# Design review: a minibinder against a Desulfovibrionaceae N-acetyltransferase domain

The target was an N-acetyltransferase domain-containing protein from Desulfovibrionaceae.

Target sequence: MRLVPFEPAHLERLELREFDRLGVVGLGDGRDLGRLAEFYARSGPAFTVLVRGCVAACAGVAVQPGATGNAWMFSGTLIGEQPVAVARAIRRGLEDIECEHGLTRIQTTAHHSLDLPPRWYAFLGFSREGLLRRLVGDDDYYLYARVR

Starting binder sequence: SESALERLRRAMRGEATREEIAEDIEALEELIVRELERQGKELDEEVVERALERAEERHEDPEVAELFFSLRFALLEGFNPVKALEDLRRLFQ

The predicted pose of the binder on its target:
């Protein structure tokens, strides 16, 4: 298992699990994976987790003014080959970004109907702060944050 | 047992060794194998969670505690327990 800098091509090579998305659905073209990957690469620090030389996960933080970041993650099926190493690497990567970029708040969202994010969010040190009504069209999202 | 009590006393003082960490890993492996044999391919989450919480509490070294915390997450998230334990062993060594 290795961490490398994120590149947009890494997200295209990732085989996604149905439930392993963390992130803010941005104001841009959120439906085009290639455009999302380019946005994430430009918006702040990001990394790719390689398992046996193949992309297992991509994660990062879109940094905004005021020392706040918006966390995002996509995970694939290769996580399951080294699940402890990958989980720890993602958590440490987020902590390193927080420290290196002087972030006092990292936030993320999840669709209000999903039950999956609570374990990942808790593991990554997030707490639920509220409900964001109609964040994406008619869909409501829970807001999660970790605050230093 | 006496061995377990002796290890607990040292861990409370922050004196855990690499051998003691390896013994905790081995004990978790044995517990998980026994639970899988008893329950088919399903783990009793409460039994596993209690064992891992005890292991996490025994180690004041943040690096060691993080490893067991990450294993607990992986098992509760539903990753394959054999692969998770093999992964823990690689990370510890």
């Amino acid at each position: 298992m290795r961490l490398v800098p994120f590149e947009p091509a890494h997200l295209e090579r990732l085989e996604l699990r149905e439930f392993d998305r963390l992130g803010v659905v941005g104001l841009g073209d959120g439906r085009d994976l290639g455009r999302l990957a380019e946005f994430y690469a430009r918006s702040g620090p990001a990394f790719t987790v390689l398992v046996r030389g193949c992309v297992a996960a991509c994660a990062g933080v879109a940094v905004q003014p005021g020392a706040t970041g918006n966390a995002w993650m996509f995970s694939g099926t290769l996580i399951g080959e080294q699940p402890v190493a990958v989980a720890r690497a993602i958590r440490r990567g987020l902590e390193d970004i927080e420290c290196e970029h002087g972030l006092t708040r990292i936030q993320t969202t999840a669709h209000h109907s999903l039950d999956l994010p609570p374990r990942w969010y808790a593991f990554l040190g997030f707490s639920r702060e509220g409900l964001l009504r109609r964040l994406v069209g008619d869909d409501d999202y829970y807001l999660y944050a970790r605050v230093r | 047992s006496e061995s377990a009590l002796e290890r607990l006393r040292r861990a409370m003082r922050g004196e855990a060794t690499r051998e003691e960490i390896a013994e905790d890993i081995e004990a978790l492996e044995e517990l998980i194998v026994r639970e899988l044999e008893r329950q088919g391919k399903e783990l009793d989450e409460e039994v596993v969670e209690r064992a891992l919480e005890r292991a996490e509490e025994r180690h004041e070294d943040p690096e060691v505690a993080e490893l067991f915390f990450s294993l607990r997450f992986a098992l509760l998230e539903g990753f394959n327990p054999v692969k998770a334990l093999e992964d823990l062993r690689r990370l510890f060594q």

All structures here were predicted, and every binding outcome was computed from them rather than measured.

## 1. E66I

With E66I, predicted binding was much weaker than for the starting design, which served as the template. In binder helix 3, Glu66 had lain against target Arg88 and Arg92 and formed salt bridges with Arg91 and Arg92, despite the target's nearby Glu95. The mutant could not be placed reliably, so its contacts were unknown, but removing an acid from this arginine cluster was the likely cause.

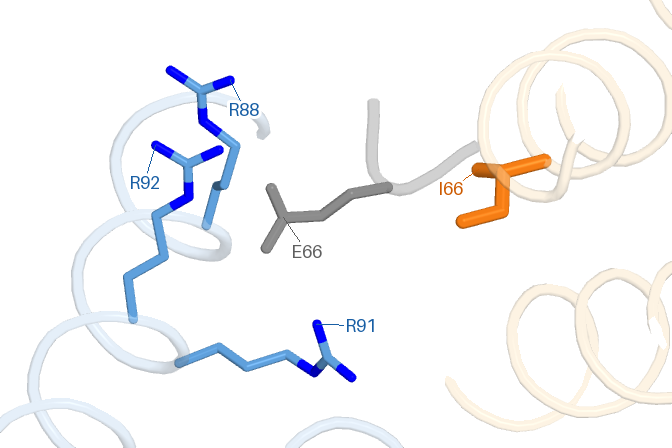
E66I laid onto the template's pose, with the old side chain in gray, the new one in orange and target Arg88, Arg91 and Arg92 in blue. Here and below, any dashes link polar atoms that lie close in one sampled model; some don't hold up in repeat predictions, and the text doesn't count them.

## 2. E77D

The predicted effect of E77D was negative, and the template stayed unchanged. Binder Glu77, in helix 3, had sat near the like-charged target Asp20. The shorter aspartate no longer did, but it only grazed target Arg17, Leu116, Arg119 and Trp120. These contacts did not clearly explain the decline.

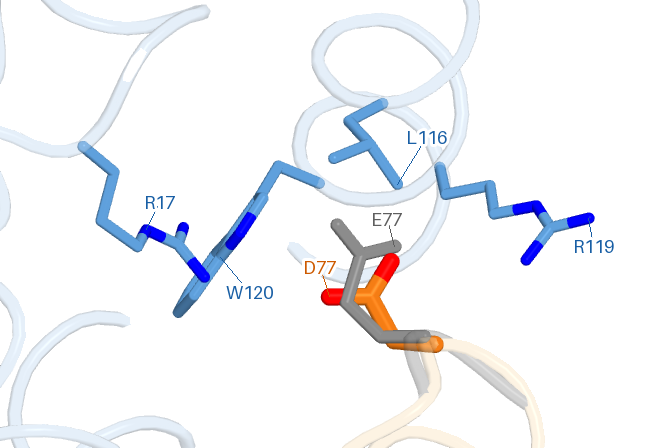
E77D beside target Arg17, Leu116, Arg119 and Trp120.

## 3. S70A

The modelled interface improved greatly with S70A, and this mutant became the template. Serine and alanine both rested against target Phe123 from binder helix 3, while elsewhere binder Asp87 lost its packing against target Ala85. The benefit probably came from removing a hydroxyl, which is costly to bury beside an aromatic ring without a hydrogen-bond partner.

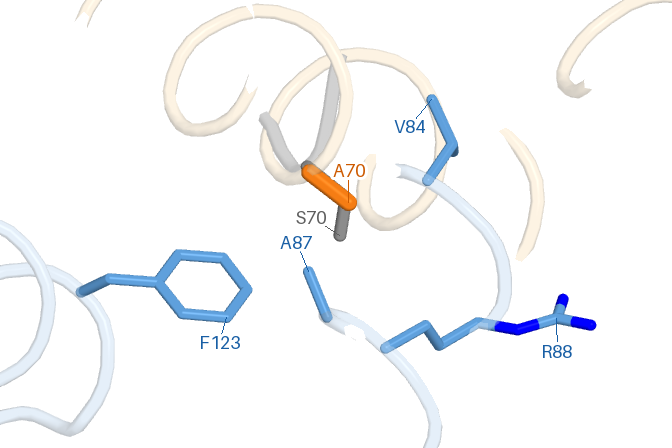
S70A among target Val84, Ala87, Arg88 and Phe123.

## 4. L88V

L88V made the modelled interaction weaker and was not kept. Binder Leu88, in helix 4, had only brushed target Val84, whereas valine settled against it. Binder Asp87 regained its packing against target Ala85, and binder Leu91 reached target Arg88, but binder Ala74 and Asp87 both lost contact with target Pro83. The loss around Pro83 may have outweighed the additions.

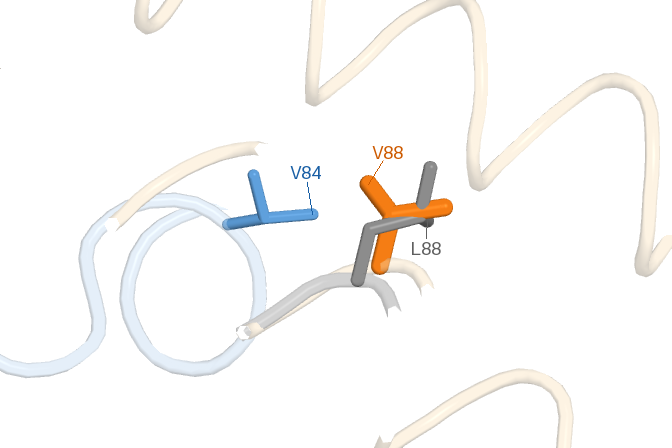
L88V next to target Val84.

## 5. L88I

Predicted binding was weaker with L88I, so the template retained leucine. Isoleucine made no consistent contact with the target, giving up even the leucine's glancing touch on target Val84. Valine and isoleucine both branch at the beta carbon and suit helices less well than leucine. Since they fared alike with different contacts, the shared cause may have been a disturbance of binder helix 4.

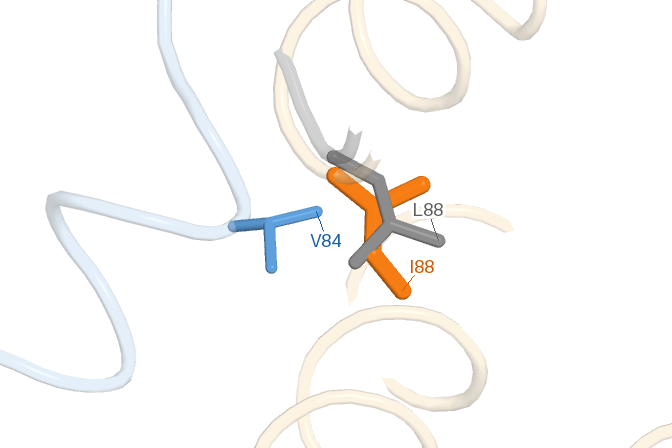
L88I shown with target Val84.

## 6. L71A

With L71A, the modelled interface deteriorated sharply, and the replacement was dropped. Binder Leu71 had extended from helix 3 to cover target Val84, which alanine could scarcely reach. Shortening the side chain probably left a gap in the nonpolar part of the interface.

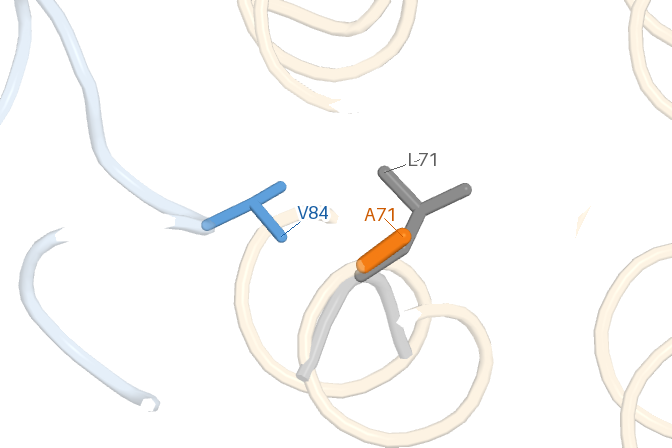
L71A alongside target Val84.

## 7. A70N

A70N had a large negative predicted effect. Binder Ala70 had fitted against target Phe123, but the mutant gave no dependable binding arrangement from which to read new contacts. Asparagine is larger than serine and also polar, so the result was consistent with a tight site that disfavored buried polar groups. Alanine remained in the template.

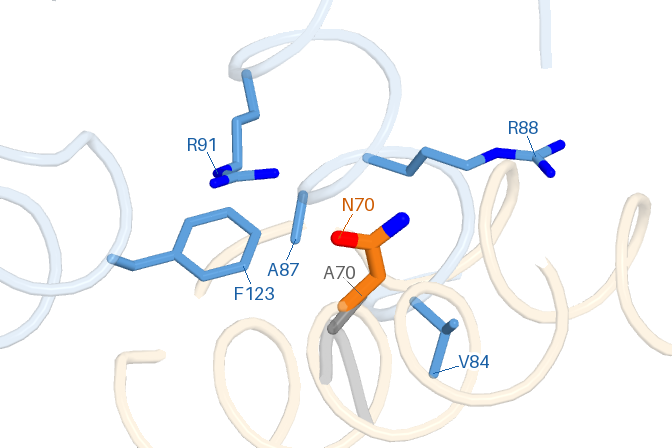
A70N laid onto the template's pose, with target Val84, Ala87, Arg88, Arg91 and Phe123.

## 8. A70Y

The modelled interaction got much weaker with A70Y, which was set aside. Tyrosine kept the alanine's contact with target Phe123 and also reached target Arg88 and Arg91. However, binder Glu66 lost its packing against Arg88, and a salt bridge that the template made between binder Glu45 and target Arg119 disappeared. The bulky ring seemed to make its contacts at the expense of the overall fit. Of the residues tried here, only alanine was both small and nonpolar.

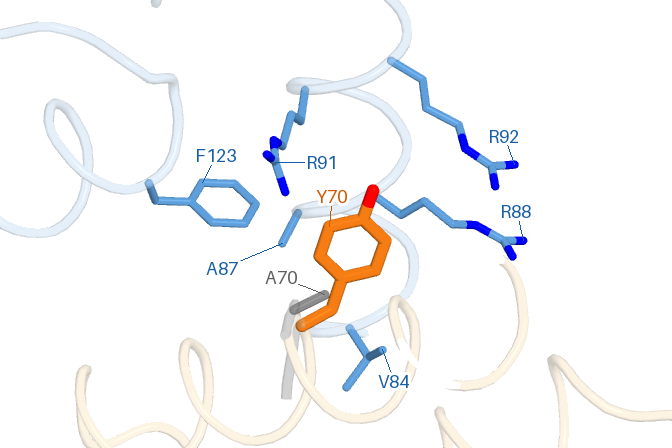
A70Y among target Val84, Ala87, Arg88, Arg91, Arg92 and Phe123.

## 9. L76F

For L76F, predicted binding was far weaker, leaving the template as it was. Binder Leu76, in helix 3, had leaned on target Arg119 and hydrogen-bonded to it through the backbone. Phenylalanine still touched Arg119, and binder Glu77 gained a contact with target Pro117, but the hydrogen bond was gone. The larger ring may have pushed the arginine or the binder backbone out of bonding position.

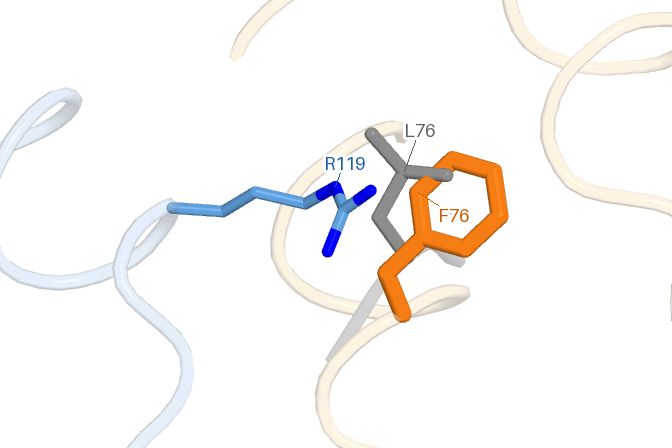
L76F beside target Arg119.

## 10. F73H

F73H caused the modelled interface to deteriorate markedly and was not carried forward. Binder Phe73, in helix 3, had nestled among target Ala87, Arg119, Trp120 and Phe123. Histidine lost Ala87 while keeping the others, and binder Lys83 lost its packing against target Glu81. A smaller, more polar ring probably filled this largely hydrophobic site less well.

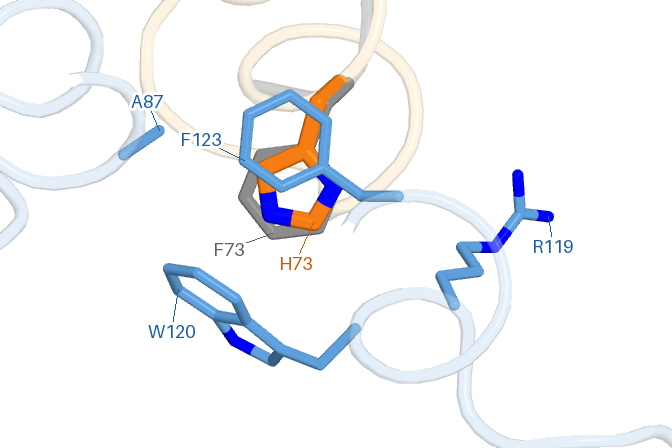
F73H with target Ala87, Arg119, Trp120 and Phe123.

## 11. A55V

The predicted effect of A55V was positive, and it joined S70A in the template. Neither alanine nor valine at this position in binder helix 2 made a lasting contact with the target, so the contacts did not account for the gain. Fuller packing within the binder was one possibility, but it remained untested.

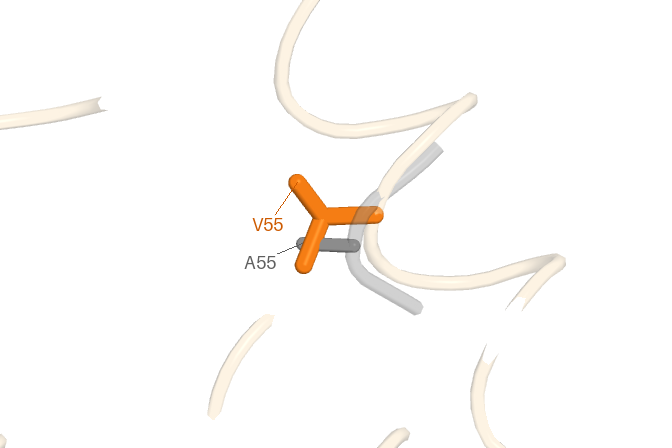
A55V, with no target residue close enough to be drawn.

## 12. D24V

D24V made predicted binding much weaker and was discarded. In binder helix 1, neither aspartate nor valine engaged the target consistently. Elsewhere, binder Glu66 gained packing against target Arg92, which did not explain the decline. The aspartate may have supported the binder's fold, or its charge may have suited the arginine-rich target surface from a distance.

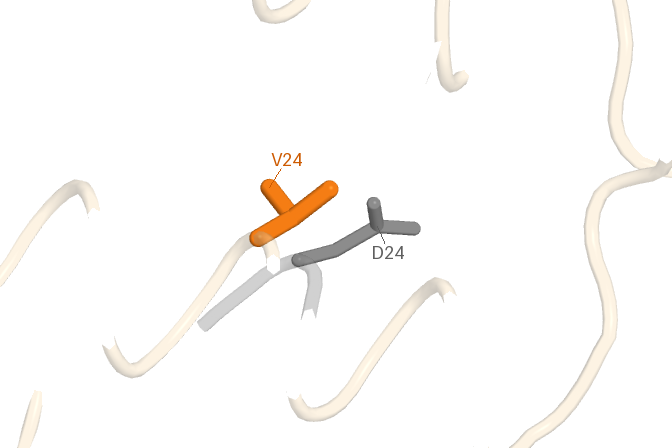
D24V, with no target residue near enough to show.

## 13. M12A

The modelled interaction was essentially unchanged by M12A, and the template kept methionine. Neither side chain at this position in binder helix 1 had a regular partner on the target, which fitted the neutral result.

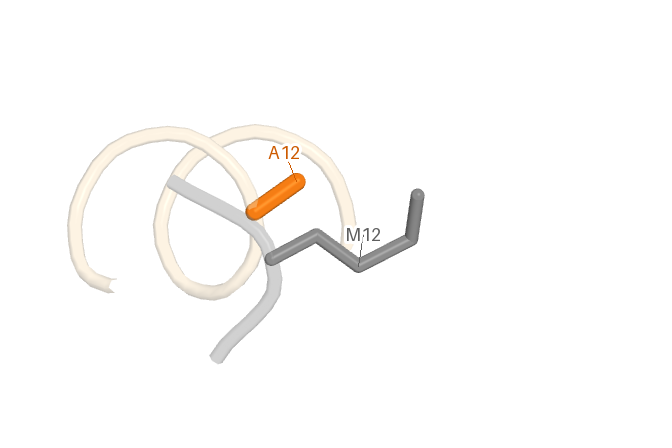
M12A, with the old binder laid onto the new pose and no target residue within drawing range.

## 14. E77M

With E77M, the modelled interaction got weaker, so glutamate was retained. In this template, binder Glu77 had only skimmed target Arg119 and Trp120. Methionine lay firmly against both and against target Leu116, but neighboring binder Leu76 lost its packing against Arg119. Since aspartate had also fared worse, glutamate's combination of length and charge may have suited this spot better than either a shorter acid or a nonpolar chain.

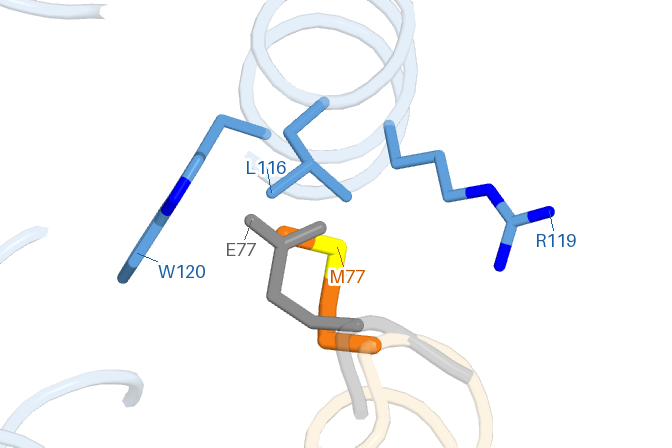
E77M beside target Leu116, Arg119 and Trp120.

## 15. E15D

E15D left predicted binding about the same and was not adopted. The replacement shortened a side chain in binder helix 1 while preserving its charge, and neither acid made persistent contact with the target.

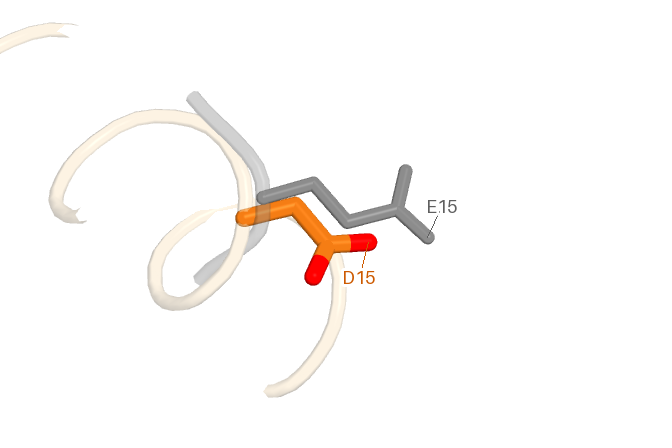
E15D, with no target residue close enough to appear.

## The resulting design and what the predictions favored

The best design overall carried S70A+A55V. Its predicted binding was much stronger than that of the starting design, and its interface was modelled with confidence.

Final binder sequence: SESALERLRRAMRGEATREEIAEDIEALEELIVRELERQGKELDEEVVERALERVEERHEDPEVAELFFALRFALLEGFNPVKALEDLRRLFQ

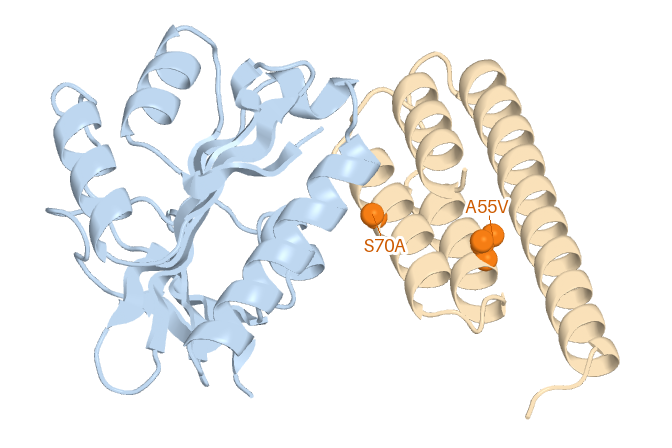
The whole final complex, with the target in pale blue, the binder in pale orange and the S70A+A55V side chains as orange spheres.

The predictions favored a closely fitted nonpolar face on binder helix 3. This meant a small alanine at position 70 against target Phe123, a leucine at 71 long enough to reach target Val84, and a hydrophobic ring at 73 among target Ala87, Arg119, Trp120 and Phe123. Around that face, they favored an acid at binder position 66 for target Arg91 and Arg92, and a leucine at 76 that preserved the backbone hydrogen bond to target Arg119.

Other contacts in the final model were never tested by replacement. Binder Glu45 and Lys83 formed salt bridges with target Arg119 and Glu81, respectively, and binder Asp87 hydrogen-bonded to the backbone of target Val84 and Ala85. Binder Phe69 met target Arg91 and Phe123, while binder Ala74, Phe79 and Leu91 lined the target stretch from Ile79 to Ala85.

Among binder positions with little or no target contact, the predictions preferred Asp24, Val55, Glu77 and Leu88, and were indifferent to the replacements at 12 and 15. They argued against polarity or bulk at 70, a shortened side chain at 71, a polar ring at 73, a larger ring at 76, beta branching at 88 and removal of the acid at 66. Extra contact alone was a poor guide: L88V, A70Y and E77M each touched the target more at the replaced position, yet each cost contacts elsewhere and weakened predicted binding.